User: The target is a CdiI immunity protein domain-containing protein from Actinomycetota: MRNVDEASELTHFLSVYYGEDFETWWSGLDQYLDDDPPEDQQELIQEIEHVLADRTRTDEQLGDLLESRGFYGYLSDTPGGYRGWLEEIARRVRAHLADA
The starting design is an 89-residue minibinder: PSFKELAREFARRLKEEGERRGAKVYLNASLRPRKDGKSYTLFVYFAIRVREKGGSKTSKYFFSADVKSEEEAKEILRELFEEFLRKIQ

In silico complex, binder last:
């Protein structure tokens, strides 16, 4: 019997929507917003903000962190790297919740 | 079967059991070679979403370990599958 750990919402988001080949940096987010409930979306924002609060993390370190949470990141660079991508995710999720 | 084929089959079976129970099930499993060329990182994510009054509840789990071979990874995945199946009930 193997011990499993309780996973975070960031791990859920990455594993489910970005854990295999994806066509764009945004299609997974669009699916997440359609499929997942608002309370989970709020939790995702909080977790992203916590990760980004460490201003000493390099983009390489952010990539390693995301990979450890199930991210399969292979697309070419986005403007602002992983930090910019995460910032925009948090912004879009917050905007989505405000329109609910 | 390869690790990927086994993971896909287990995902299918877990999702079918979830559907019978009125639950949405997620499974994602990956096996990545480590830079040392001698081992792999096994990552397995599993979740169950059930609708409840006042919203839905998602229980989320993961397992991660370094393994020495694809066969060890498949062995662990089979054990996890049985555990995950029990969680759906």
């Amino acid at each position: 019997m193997r011990n499993v750990d309780e996973a975070s919402e960031l791990t859920h988001f990455l594993s489910v929507y970005y854990g295999e080949d994806f066509e764009t940096w945004w299609s997974g987010l669009d699916q997440y917003l359609d499929d997942d409930p608002p309370e989970d979306q709020q939790e995702l924002i909080q977790e992203i903000e916590h990760v980004l609060a460490d201003r000493t993390r390099t983009d390489e370190q952010l990539g390693d962190l995301l990979e450890s949470r199930g991210f399969y990141g292979y697309l070419s660079d986005t403007p602002g790297g992983y930090r910019g991508w995460l910032e925009e995710i948090a912004r879009r999720v917050r905007a989505h919740l405000a329109d609910a | 079967p390869s690790f990927k084929e086994l993971a896909r089959e287990f995902a299918r079976r877990l999702k079918e059991e979830g559907e019978r129970r009125g639950a949405k099930v997620y499974l994602n499993a990956s096996l990545r070679p480590r830079k040392d060329g001698k081992s792999y990182t096994l990552f397995v994510y599993f979740a169950i979403r059930v609708r409840e009054k006042g919203g839905s509840k998602t229980s989320k789990y993961f397992f991660s370990a370094d393994v020495k071979s694809e066969e060890e990874a498949k062995e662990i995945l089979r054990e996890l599958f049985e555990e995950f199946l029990r969680k759906i009930q």
How does it sit?

Model: Three binder strands and its second helix form the interface. Strand 3 pairs with the target's N-terminal loop through backbone hydrogen bonds, helix 2 lies against that loop, and strands 1 and 2 reach the target's helices and nearby loops. These structures and all the outcomes are computed, so however believable, they are not measurements.

User: What does the first trial, Thr58Glu on the binder, do?

Model: Predicted affinity falls. Thr58, on strand 3, only grazes the target's Asp40. Glutamate puts a negative charge near both Asp40 and Glu9, so repulsion is a likely cause. Salt bridges to the target's Glu43 and Glu67 also disappear.

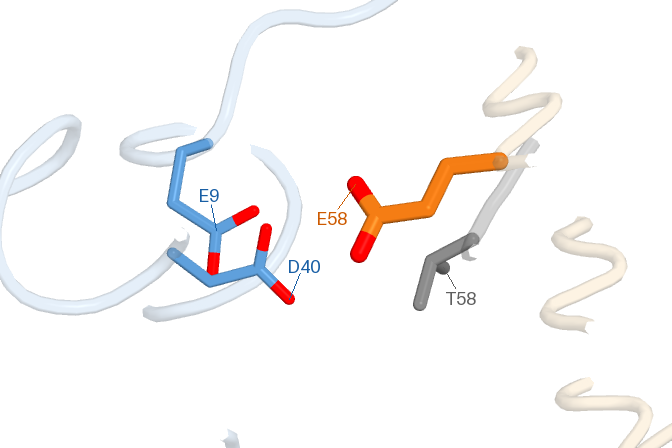
Thr58Glu near the target's Glu9 and Asp40, with the old side chain gray, the new one orange and target residues blue. Dashes in these pictures mark polar contacts in a single prediction; only those that persist from model to model count as bonds in the text.

User: What about Lys60Tyr + Leu80Gln?

Model: The pair is predicted to impair binding. Lys60, on strand 3, forms salt bridges with the target's Glu9 and Glu43, rests against His12 and makes a backbone hydrogen bond with Ala7. Uncharged tyrosine keeps only packing against Ala7. On helix 2, Gln80 loses leucine's contact with the target's Arg2. The pose shifts, and either substitution could be responsible.

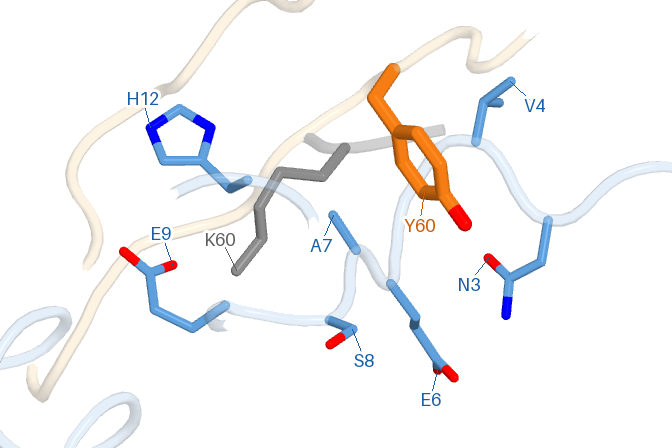
Lys60Tyr with the target's Ala7, Glu9, His12 and neighbors.

User: And Lys60Glu + Phe84Tyr?

Model: Predicted affinity falls sharply, and the binder cannot be placed reliably. Glu60 would face the two target glutamates that lysine pairs with, plausibly turning attraction into repulsion. However, Phe84, which rests on the target's Val4 from helix 2, changes too.

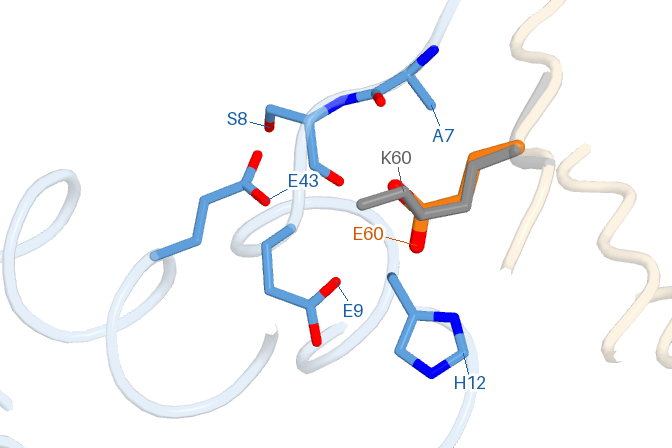
Lys60Glu, overlaid on the earlier pose, with the target's Ala7, Glu9, His12 and Glu43.

User: How does Phe43Leu + Phe84Tyr compare?

Model: Predicted binding is essentially unchanged. On strand 2, Phe43 lies against the target's Arg69 and Gly70, whereas the smaller leucine just brushes Glu67. Tyr84 has no lasting contact, though the binder's Phe62 gains one with the target's Thr11. Tolerance of Tyr84 here suggests, without proving, that Glu60 is the larger problem in the previous trial.

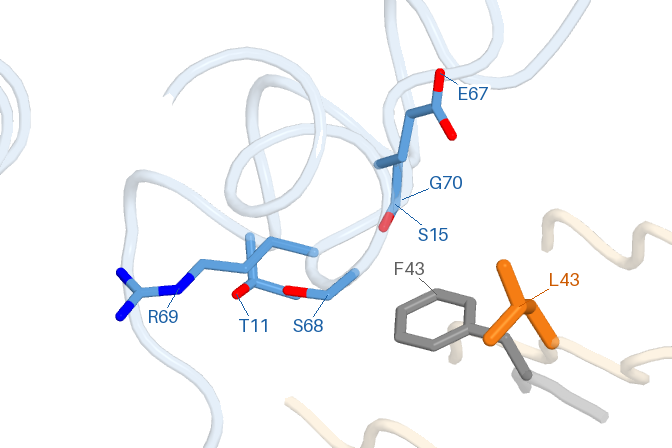
Phe43Leu with the target's Glu67, Ser68, Arg69 and Gly70.

User: What happens with Arg49Glu?

Model: Predicted binding is greatly reduced, with no dependable pose. Arg49, on strand 2, forms a salt bridge with the target's Asp36. Reversing the charge removes that pairing and would probably repel a patch that also holds Asp35 and Asp40.

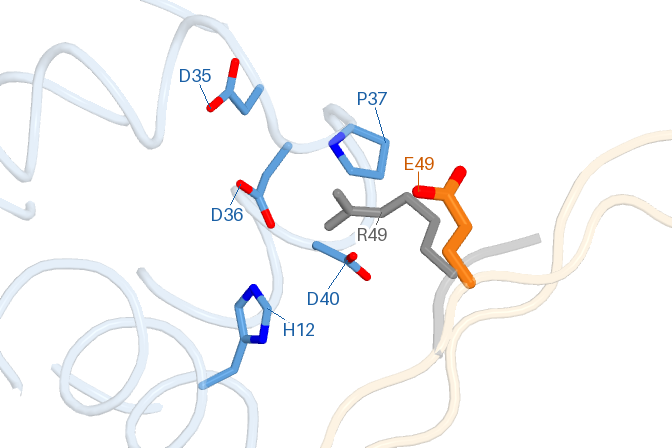
Arg49Glu, overlaid on the earlier pose, with the target's Asp35, Asp36, Pro37 and Asp40.

User: And Arg32Leu?

Model: It is inferior by the score. From strand 1, Arg32 makes a salt bridge with the target's Glu67 and a hydrogen bond to the backbone of Phe71. Leucine makes no consistent contact, presumably because it lacks both the reach and the hydrogen-bond donors.

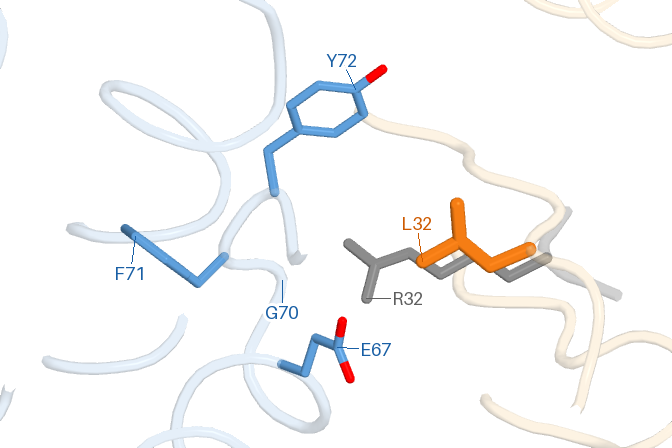
Arg32Leu with the target's Glu67, Gly70, Phe71 and Tyr72.

User: What does Tyr45Met + Glu83Gln give?

Model: Predicted affinity falls steeply, leaving the pose uncertain. Tyr45, on strand 2, nestles against the target's Ala7, Thr11, His12, Ser15 and Val16, and hydrogen-bonds to His12. Methionine has neither its flat ring nor its hydroxyl. Glu83, on helix 2, only skims the target's N-terminus, so losing Tyr45 seems the likelier cause, although it is not isolated.

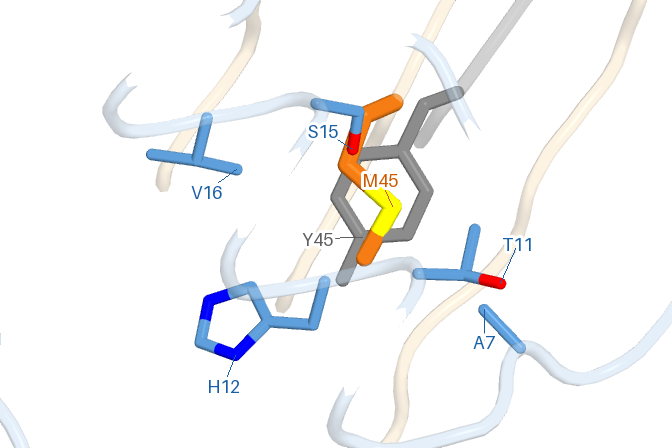
Tyr45Met with the target's Ala7, Thr11, His12, Ser15 and Val16.

User: How about Tyr61Phe + Leu80Trp?

Model: Predicted binding is reduced. Tyr61, on strand 3, leans on the target's Val4, while phenylalanine merely grazes Asp5. The bulky Trp80 leaves the target's Arg2 for Met1 and Val4. Farther away, the binder's Tyr45 loses the target's Ala7. The rearranged packing may fit less well, but the two effects cannot be separated.

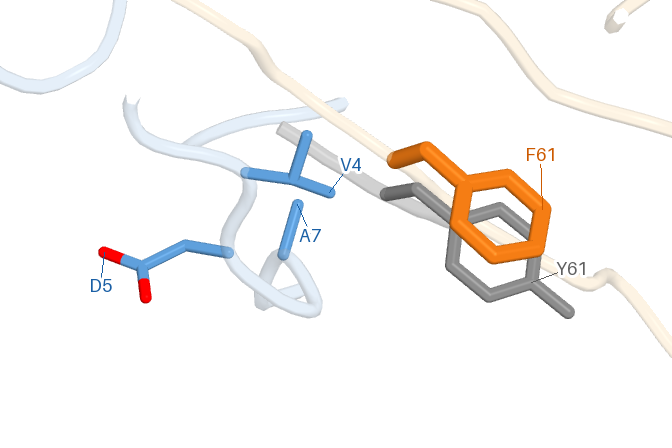
Tyr61Phe with the target's Val4, Asp5 and Ala7.

User: And Tyr45Glu + Glu79Asp?

Model: This is far inferior by the score, and no trustworthy pose emerges. Glu45 replaces a broadly packed ring with a charge, while the shorter Asp79 may strain helix 2's salt bridge to the target's Arg2. Both variants lacking Tyr45 fare badly, which suggests it is an anchor, though each carries a second substitution.

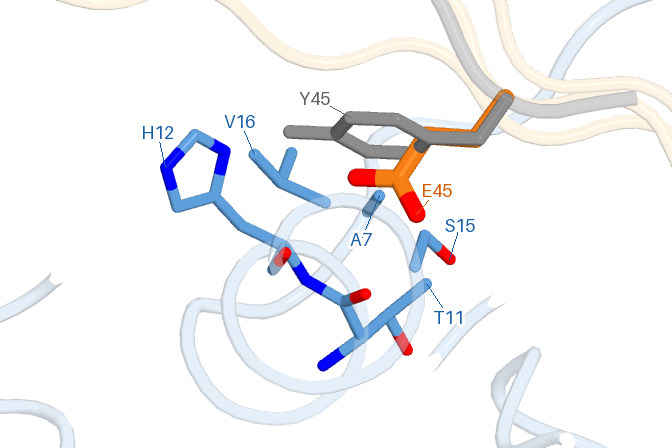
Tyr45Glu, overlaid on the earlier pose, with the target's Ala7, Thr11, His12, Ser15 and Val16.

User: What does Arg49Val do?

Model: It is predicted to impair binding severely, again without a reliable pose. Short, neutral valine cannot pair with the target's Asp36. Since valine and glutamate both cost so much, repulsion alone is an insufficient explanation, and arginine's positive charge and reach probably matter in themselves.

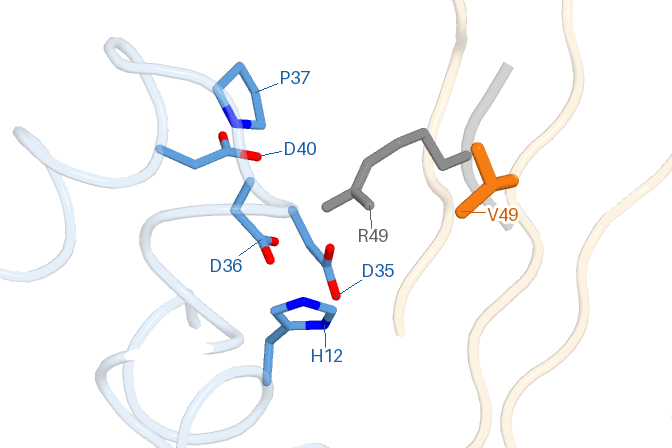
Arg49Val, overlaid on the earlier pose, with the target's Asp35, Asp36, Pro37 and Asp40.

User: And Ile76Val?

Model: Predicted binding is about the same, so the starting design remains the running best. Both side chains rest against the target's Arg2 from helix 2. Valine is one carbon smaller but similarly branched and nonpolar, which apparently suffices.

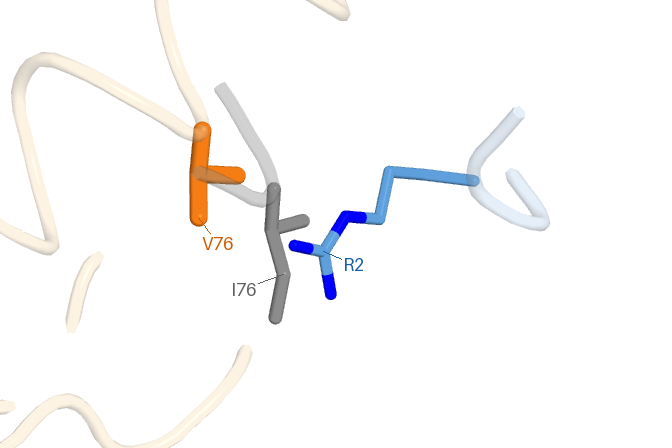
Ile76Val with the target's Arg2.

User: What about Phe43Leu + Glu83Leu?

Model: Predicted affinity rises, and both substitutions enter the running best. Where Glu83 only skims the target, Leu83 settles against its Val4, a natural nonpolar partner. Leu43 gives up the target's Arg69 and Gly70, while the binder's Phe62 gains Thr11 and Arg69 on the target. The binder's Arg32 trades its salt bridge for a hydrogen bond to the target's Gly70 backbone. The earlier neutral pair containing Leu43 hints that Leu83 helps, but neither is tested alone.

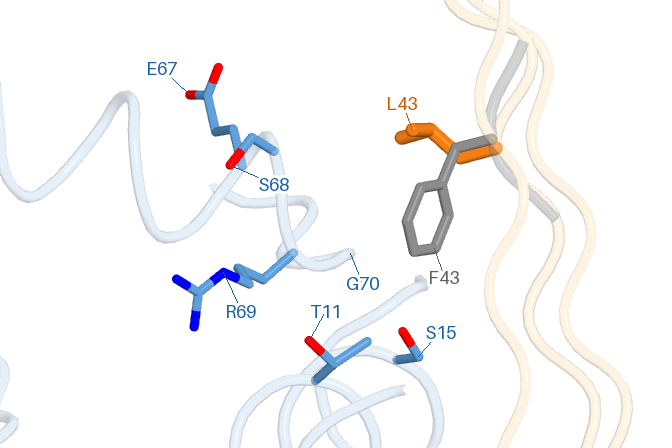
Phe43Leu with the target's Glu67, Ser68, Arg69 and Gly70.

User: On that background, what does Phe62Asp do?

Model: Predicted binding is reduced. Strand 3 keeps its backbone hydrogen bond to the target's Asp5, but the ring's packing against Thr11, Ser68 and Arg69 is gone. Aspartate touches the target's Ala7 and brings its charge close to Asp5. Lost packing and repulsion probably both contribute.

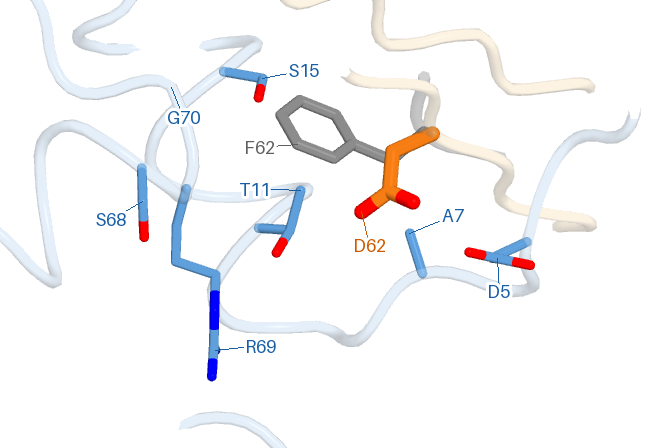
Phe62Asp with the target's Asp5, Ala7, Thr11, Ser68 and Arg69.

User: And Ser30Gln?

Model: This substitution is predicted to improve binding and joins the running best. Ser30, on strand 1, has no stable contact. The longer glutamine hydrogen-bonds to the backbones of the target's Gly19 and Gly70 and lies against Gly19 and Tyr72. Glycines leave their backbone accessible, which likely suits an amide. The binder's Asn28 also gains a bond to Gly19, while its Arg32 lets go of Gly70 and Tyr72.

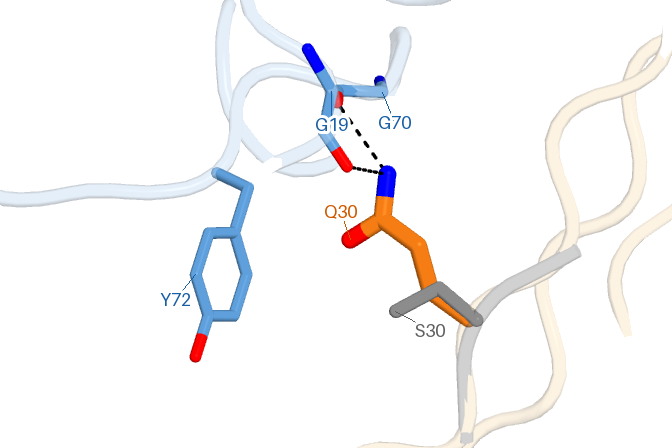
Ser30Gln with the target's Gly19, Gly70 and Tyr72.

User: How does Tyr26Arg fare?

Model: Predicted affinity falls a long way. Tyr26, on strand 1, covers the target's His12 and Val16. Arginine keeps Val16 and adds a hydrogen bond to Tyr17 and a salt bridge with Asp35, but loses His12. The binder's Lys60 also loses its bridge to the target's Glu43. The ring's packing may outweigh the new polar bonds, though the contacts hardly explain so large a drop.

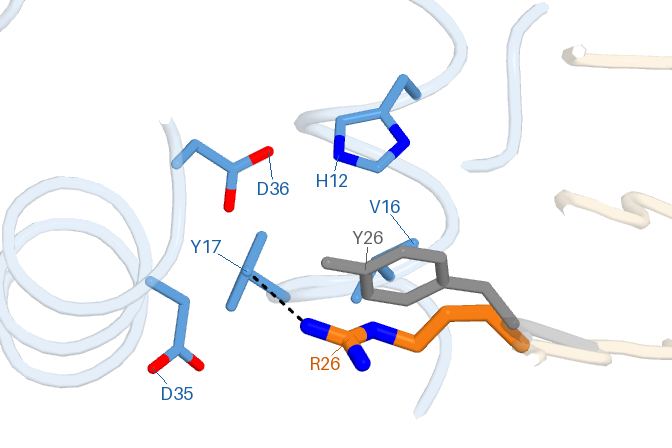
Tyr26Arg with the target's His12, Val16, Tyr17, Asp35 and Asp36.

User: And Glu79Lys?

Model: By the score, it is inferior to the running best. Glu79 forms a salt bridge with the target's Arg2, whereas lysine touches Met1 instead. The binder's Ile76 loses Arg2 as well. Positive charge probably suits this spot poorly because the partner is itself positive.

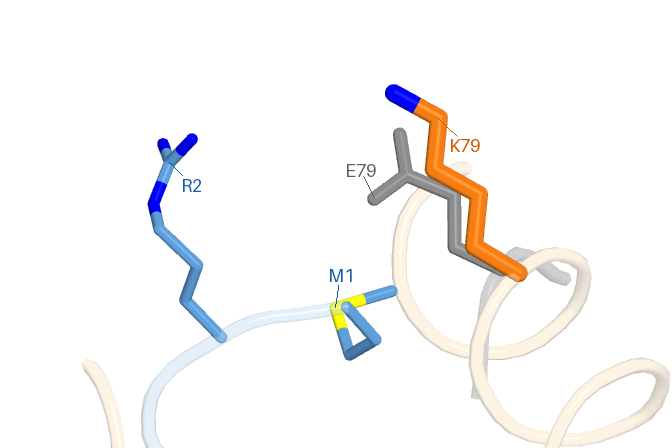
Glu79Lys with the target's Met1 and Arg2.

User: Which design is best overall?

Model: The one carrying Ser30Gln + Phe43Leu + Glu83Leu, which is far superior to the start by the score and has a confidently predicted interface: PSFKELAREFARRLKEEGERRGAKVYLNAQLRPRKDGKSYTLLVYFAIRVREKGGSKTSKYFFSADVKSEEEAKEILRELFELFLRKIQ

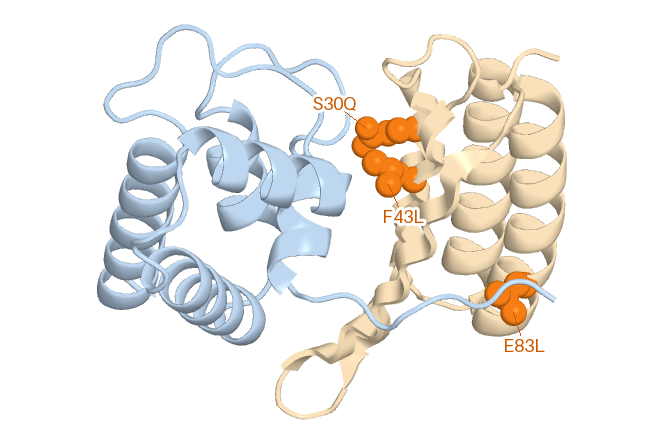
The final complex, with the target pale blue, the binder pale orange and side chains that differ from the start as orange spheres.

User: So what does this target want from a binder?

Model: The predictions favor aromatic packing combined with locally matched charges. The binder's Tyr26 and, less directly shown, Tyr45 provide rings against the target's His12 and Val16, while Phe62 covers Thr11, Ser68 and Arg69. Strand 3 pairs with the target's backbone at Asp5 and Ala7.

For charge, they favor the binder's Arg49 opposite the target's Asp36, Lys60 opposite Glu9 and Glu43, and Glu79 opposite Arg2. Long hydrogen-bond donors, Gln30 and Arg32, suit the target's backbone around Gly19 and Glu67 to Phe71. Nonpolar Leu83 appears to suit the target's Val4, while binder positions 43 and 76 tolerate somewhat smaller nonpolar side chains.

The predictions argue against acidic residues at binder positions 49, 58, 62 and probably 60, against lysine at 79, and against removing either arginine or trading those rings for charged side chains, even when a new salt bridge results.